Side-chain replacements in a nanobody against an HTH-type transcriptional regulator

The target is an HTH-type transcriptional regulator from Pseudomonadota.

Target sequence: MAYINAVSAPMLAPLLAALADPTRRAIYESLHGAPRPVGEIAHGFPVSRPAVSQHLKALRQAGLVTETRMGTRHLYAADPAAALELRNYFQAMWERAMRAYTAHVATEESRRVRKPRRT

Starting nanobody, numbered sequentially rather than by an antibody scheme: QVQLQESGGGSVQPGGSLTLSCAASGYGFIIFVMGWFRQAPGKENEGVAAIFSLDGRTTYADSVKGRFTISRDNAKDTVYLRMNSLKPEDTAIYYCASLTYDRRSGKPSVYWGQGTQVTVSS

In silico complex, binder last:
């Protein structure tokens, strides 16, 4: 379990790059649940259906969404494994940031007060 | 670069309520996590609450579950911490923080605010 949560930065770089576009990120954030066709997804955004389709292609190529065919329709949904990896990565980064902030606050306290306290 | 602006701190009696807000501003950034830390006198820094923007999931410290609620404005880079049923042990400096992706560096970075004081006393 810990190995799955320890995704390396090179493996995550394409995922992060794919989410750096604000419109593409908003499209990804809208994909929570049952697979949906492009027309339904595009209804929620002020961009053309072809533009939404290109964003979905970029997300799929990065591994963030899955495409399922149902007859002539292409349905899209967030890939749950990729979503879990991103969440675990950001959770770990968040916990690391909290520890670093604690050290920062302690350093600022020492800078203002010359004499550290004993235990 | 990202700048975080906190507001909403103050003094209240036990059982009172406060809502903190944190607005992120700047250009060329994507925020993945926003949340709150607190530092009480003589205690280590404690994570209070965080919200993950990609799926909207939240986490809370056990000490605040059921009393505090973190929420995000989906259209803006602003988070809120609604604090109900406040206790004297909630007295602390509350810091907003964000885990942000900087497109220029291609690496995640952490930004935090200057803190806002919350005091709960009779």

All structures and binding effects described here are computed predictions, and none is an experimental measurement.

1. What happens with aspartate in place of Gly35 and lysine in place of Arg103 in the binder? Prediction: A large loss of affinity. In the parent sequence, Gly35 in CDR1 grazes target Trp94, while Arg103 in CDR3 rests against target Ala20 and Pro22. The variant cannot be placed reliably on the target, and neither replacement can be blamed alone.

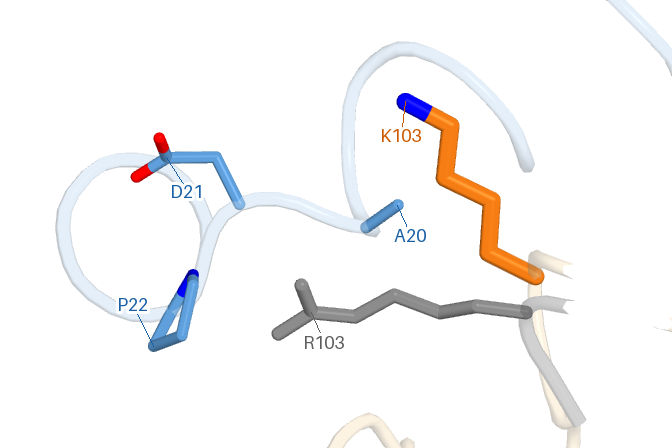
Lysine in place of Arg103 near target Ala20, Asp21 and Pro22, with the old side chain gray, the new one orange and target residues blue. Each close-up shows one of several predicted models, with close polar atoms joined by dashes; the description keeps to bonds found in a majority of the models.

2. How does the binder fare with methionine in place of Gly35? Prediction: Computed affinity falls sharply. The light contact with target Trp94 gives way to an uncertain binding arrangement. Methionine is uncharged and often suits aromatic neighbors, so its size may be the problem.

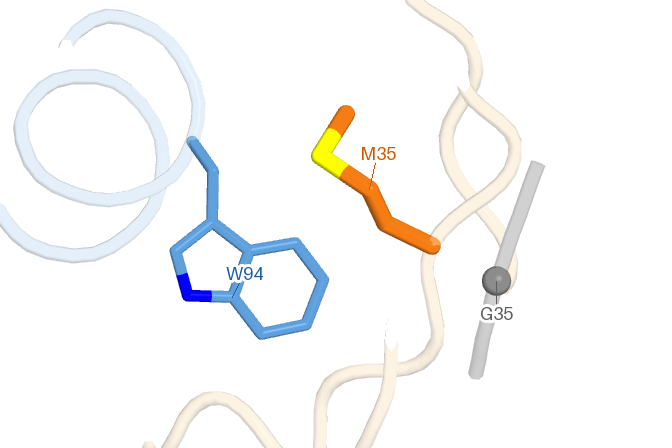
Methionine in place of Gly35, with target Trp94.

3. What does alanine in place of Ser53 do in CDR2? Prediction: Affinity is essentially unchanged, and the parent sequence stays. Serine hydrogen-bonds to target Arg25, whereas alanine only brushes Arg25 and Glu29. That hydrogen bond appears to contribute little.

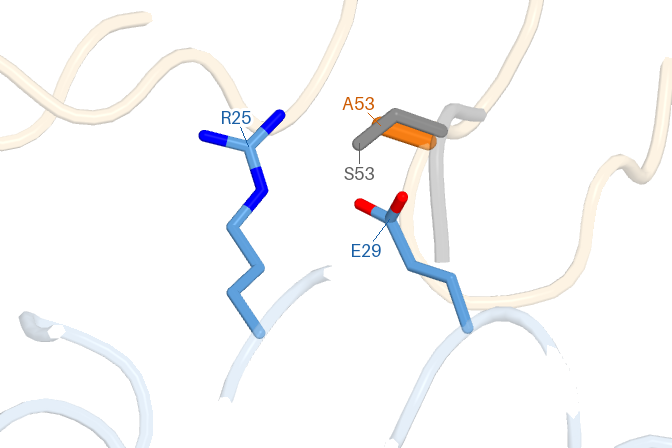
Alanine in place of Ser53, with target Arg25 and Glu29.

4. What about alanine in place of binder Gly35? Prediction: The calculation strongly disfavors it. Adding just a methyl group beside target Trp94 leaves no dependable model of the complex. The position may lack room for a side chain, or need a backbone shape that glycine adopts most easily.

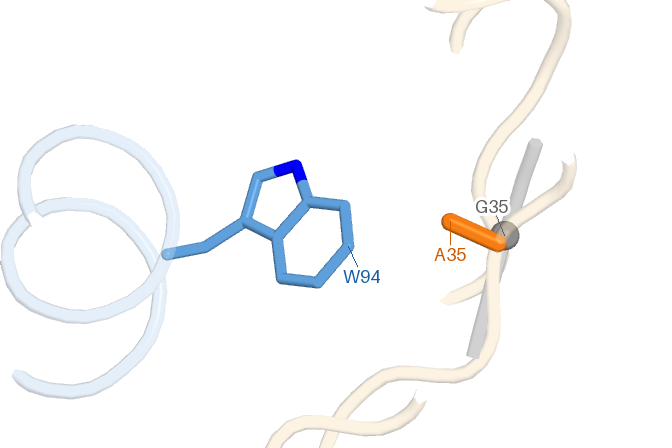
Alanine in place of Gly35, with target Trp94.

5. What if the binder has tyrosine in place of Ile30, isoleucine in place of Thr59, histidine in place of Leu99 and glutamate in place of Val110? Prediction: Affinity decreases. In the parent sequence, Ile30 meets target Ala20 and Arg25, Thr59 grazes target Gln91, Leu99 lies against target Phe90 and Met93, and Val110 touches target Ala97. Histidine and glutamate may suit those hydrophobic partners poorly, but the variant's placement is too uncertain to tell.

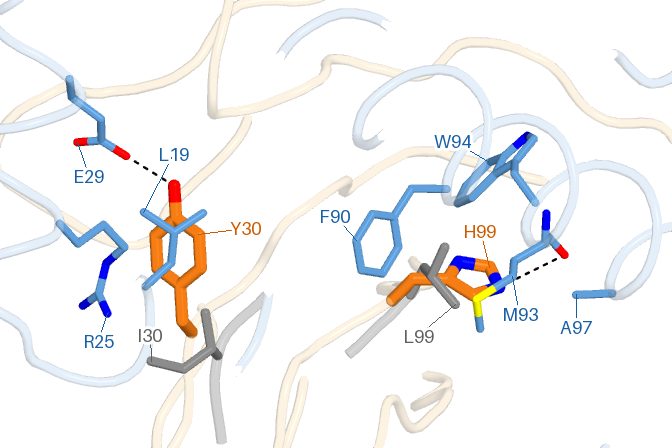
Histidine in place of Leu99 and tyrosine in place of Ile30, with target residues including Arg25, Phe90 and Met93.

6. What follows from glutamate in place of Asp55 in CDR2? Prediction: Binding is about the same, so aspartate stays. Both residues form a salt bridge with target Arg87, suggesting that this pairing tolerates either side-chain length.

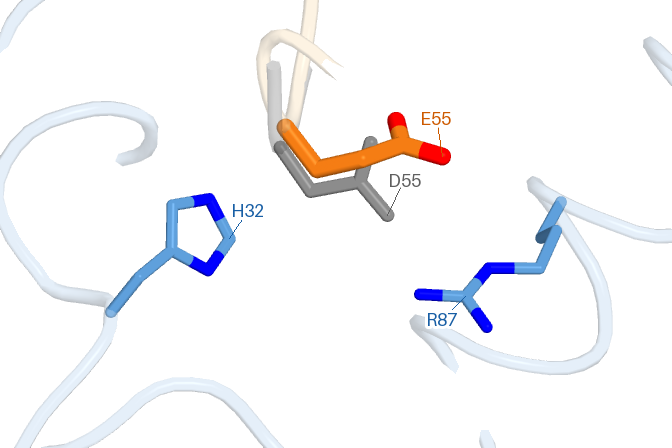
Glutamate in place of Asp55, with target His32 and Arg87.

7. How does glycine in place of Ser109 in CDR3 compare? Prediction: Affinity rises, and this variant becomes the parent sequence. Serine has no consistent partner, while glycine lightly touches target Tyr3, and binder Pro108 now meets target Ala6. Binder Ile31 and Ser53 lose their hydrogen bonds to target Arg25, and binder Phe32 leaves target Leu19. Glycine's flexibility may let the loop settle against the target's N-terminal segment.

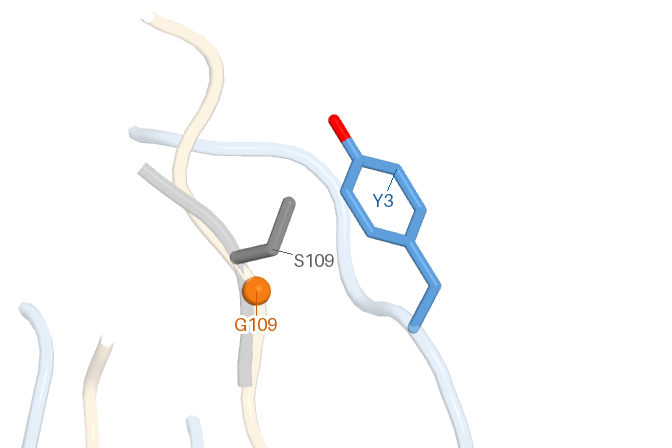
Glycine in place of Ser109, with target Tyr3.

8. What comes of glycine in place of Ala50 in CDR2, with phenylalanine in place of Tyr111 in CDR3? Prediction: A loss of affinity. Position 50 gives up its packing against target Trp94, although binder Phe37 gains contact with that ring. Phe111 keeps target Met1 and adds Tyr3. Losing the alanine methyl is a plausible cause, but its effect is not isolated.

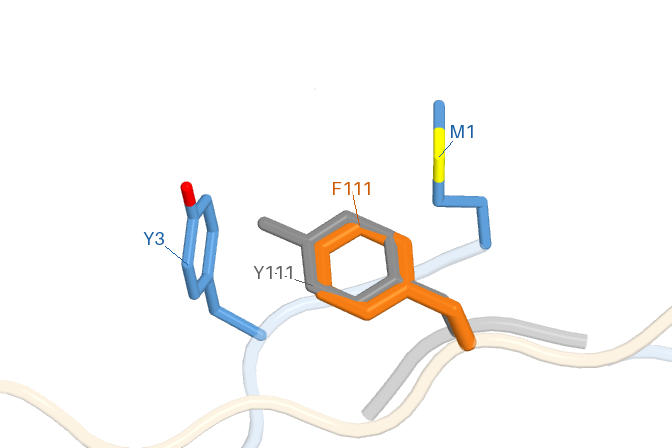
Phenylalanine in place of Tyr111, with target Met1 and Tyr3.

9. How does the binder respond to arginine in place of Gly35 and serine in place of Gly109? Prediction: It is expected to bind far worse. The glycines lie near target Trp94 and Tyr3, respectively, and without them no reliable complex emerges. Serine reverses the previous gain, but the single replacements at position 35 make bulky arginine the likelier main cause.

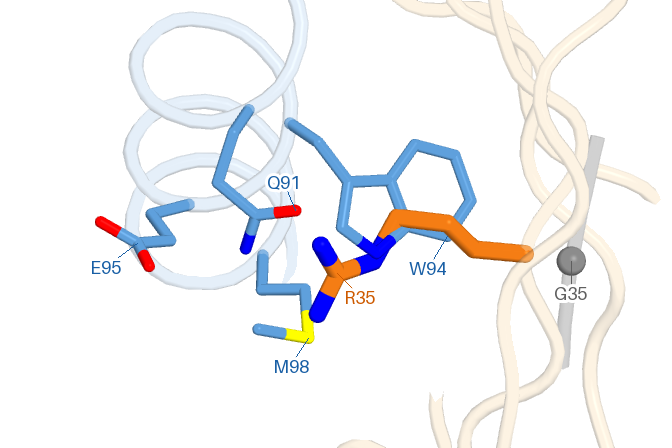
Arginine in place of Gly35, overlaid on the parent's pose, with target Gln91, Trp94, Glu95 and Met98.

10. What does lysine in place of binder Gly35 do by itself? Prediction: Affinity falls steeply. Lysine does lie against target Trp94, but the binder shifts, and its Ala50, Leu54 and Pro108 lose target Trp94, Leu86 and Ala6, respectively. New contacts, such as binder Leu99 with Trp94, apparently cannot offset the displacement.

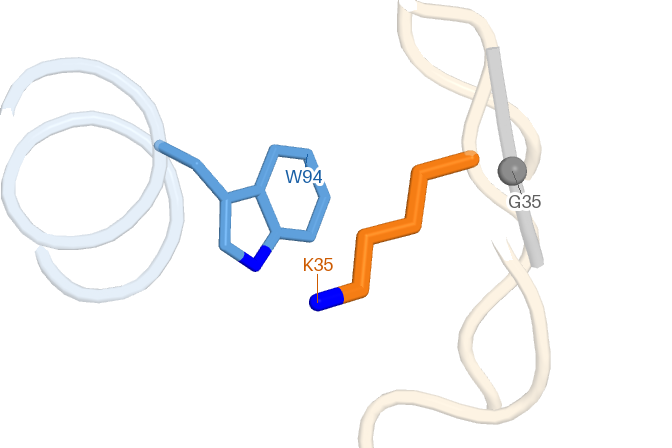
Lysine in place of Gly35, with target Trp94.

11. What is the effect of isoleucine in place of Pro108 in CDR3? Prediction: The calculation favors it, and it is carried forward. Proline contacts target Ala6 and Met93 and makes a backbone hydrogen bond to Tyr3. Isoleucine retains Ala6 and trades the others for target Tyr89, while binder Leu54 gains a backbone hydrogen bond to target His32. A branched hydrophobic side chain may fit this largely nonpolar patch more closely.

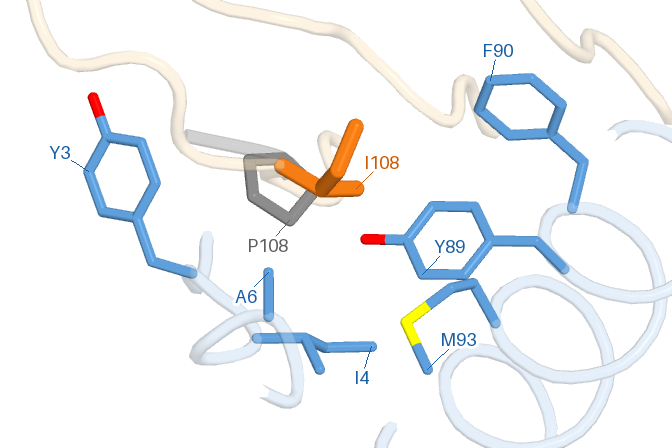
Isoleucine in place of Pro108, with target residues including Tyr3, Ala6, Tyr89 and Met93.

12. What changes with tyrosine in place of Arg57 in CDR2? Prediction: Affinity increases, and tyrosine joins the parent sequence. Arginine hydrogen-bonds to target Gln91 but holds its positive charge against target Arg87. Tyrosine loses the hydrogen bond and keeps the packing, so relief of charge repulsion probably explains the result.

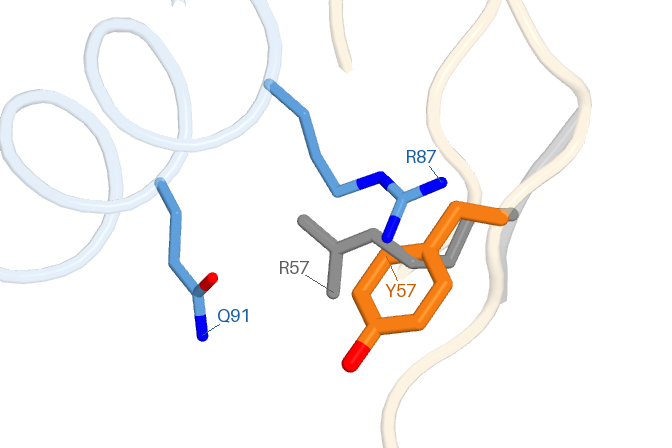
Tyrosine in place of Arg57, with target Arg87 and Gln91.

13. What if the binder combines glycine in place of Ile30, serine in place of Gly35, isoleucine in place of Leu54 and phenylalanine in place of Tyr111? Prediction: A large drop in affinity. Position 30 nearly loses target Arg25, and Phe111 meets target Met1. Position 54 exchanges target Leu19, Arg25 and His32 for Leu86, Arg87 and Phe90. Ser35 hydrogen-bonds to target Trp94, but binder Ala97 loses that ring. Crowding at position 35 would fit the earlier variants, though the other replacements may contribute.

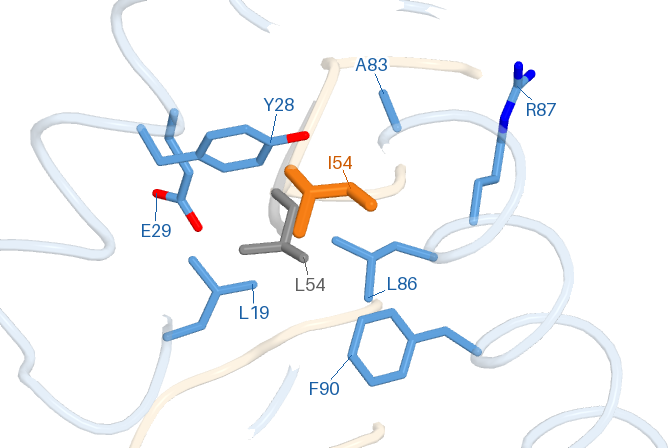
Isoleucine in place of Leu54, with target residues including Leu19, Tyr28, Leu86, Arg87 and Phe90.

14. How does leucine in place of Phe52 in CDR2 perform? Prediction: Modelled affinity falls. Leucine keeps target Arg87 and Gln91 but no longer reaches Phe90, suggesting that contact between the aromatic rings matters. Binder Lys76 also loses a salt bridge to target Glu29, although hydrogen bonds to target Arg25 return.

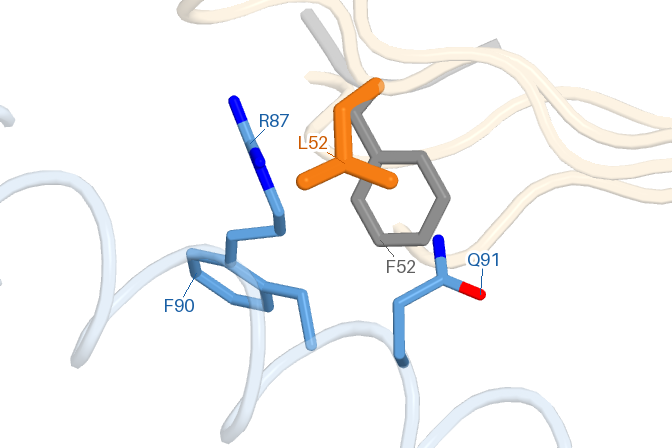
Leucine in place of Phe52, with target Arg87, Phe90 and Gln91.

15. What results from leucine in place of Phe32 in CDR1 and isoleucine in place of Arg103 in CDR3? Prediction: A gain in affinity, and both are kept. Leu32 retains target Phe90 but loses Leu16, while Ile103 meets target Ala20 as arginine did. Binder Ile30 and Leu54 gain target Leu19 and Phe90, respectively. Hydrophobic packing may improve overall, but neither replacement can be credited separately.

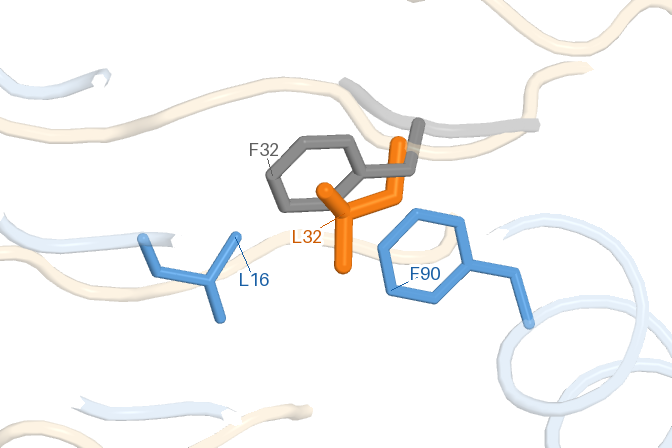
Leucine in place of Phe32, with target Leu16 and Phe90.

16. What happens when the binder takes alanine in place of Val33, proline in place of Ser53, valine in place of Ala97 and phenylalanine in place of Val110? Prediction: The variant is expected to bind better, and all four are retained. Positions 33 and 97 stay against target Trp94, and position 53 still only grazes target Glu29. Phe110 keeps target Ala97 and adds Trp94, which binder Phe52 now also touches. Together, the replacements may enclose the tryptophan more snugly.

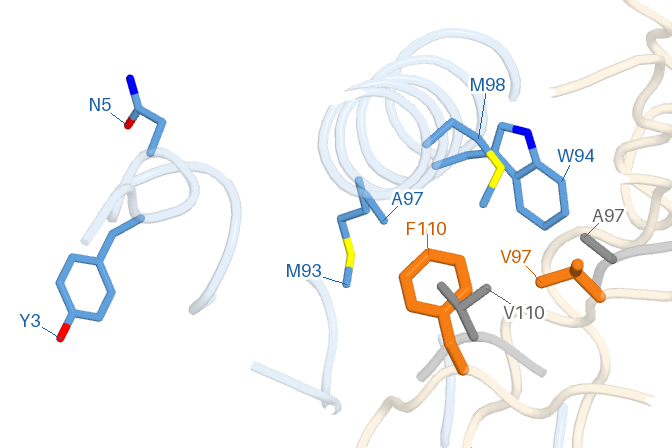
Phenylalanine in place of Val110 and valine in place of binder Ala97, with target residues including Met93, Trp94, Ala97 and Met98.

Variant 16 is the best design overall. Its interface is modelled with confidence, and it is predicted to bind far better than the starting nanobody.

Final sequence: QVQLQESGGGSVQPGGSLTLSCAASGYGFIILAMGWFRQAPGKENEGVAAIFPLDGYTTYADSVKGRFTISRDNAKDTVYLRMNSLKPEDTAIYYCVSLTYDIRSGKIGFYWGQGTQVTVSS

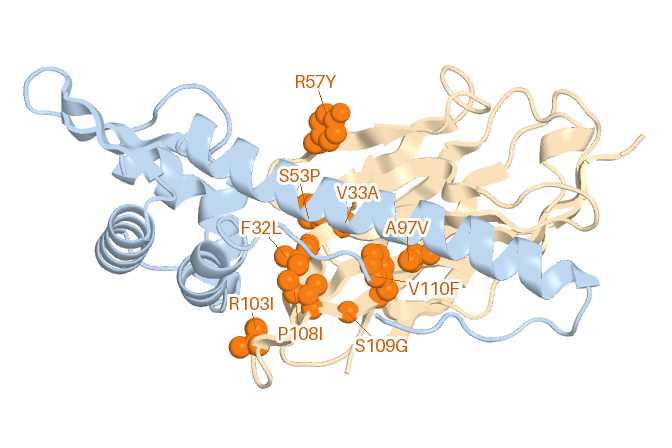
The final complex, with the target pale blue, the binder pale orange and side chains that differ from the start as orange spheres.

The predictions favor a binder that surrounds target Phe90, Met93 and Trp94 with hydrophobic side chains of fitting size. In this nanobody, that means aromatic rings at 52 and 110, aliphatic residues at 32, 97, 99 and 108, and small alanines at 33 and 50, although several of these are supported only by contacts or combined replacements. Glycine is favored at 109 and, above all, at 35.

Around that core, target Arg87 pairs with an acidic residue at binder position 55 and a neutral aromatic at 57. Binder Ile30 and Leu54 cover target Leu19 and Arg25, while framework Phe37 and Trp112 meet target Tyr101. The calculations argue against adding a side chain at binder position 35, keeping a positive charge at 57 or removing the ring at 52. Hydrogen bonds to target Arg25 appear dispensable.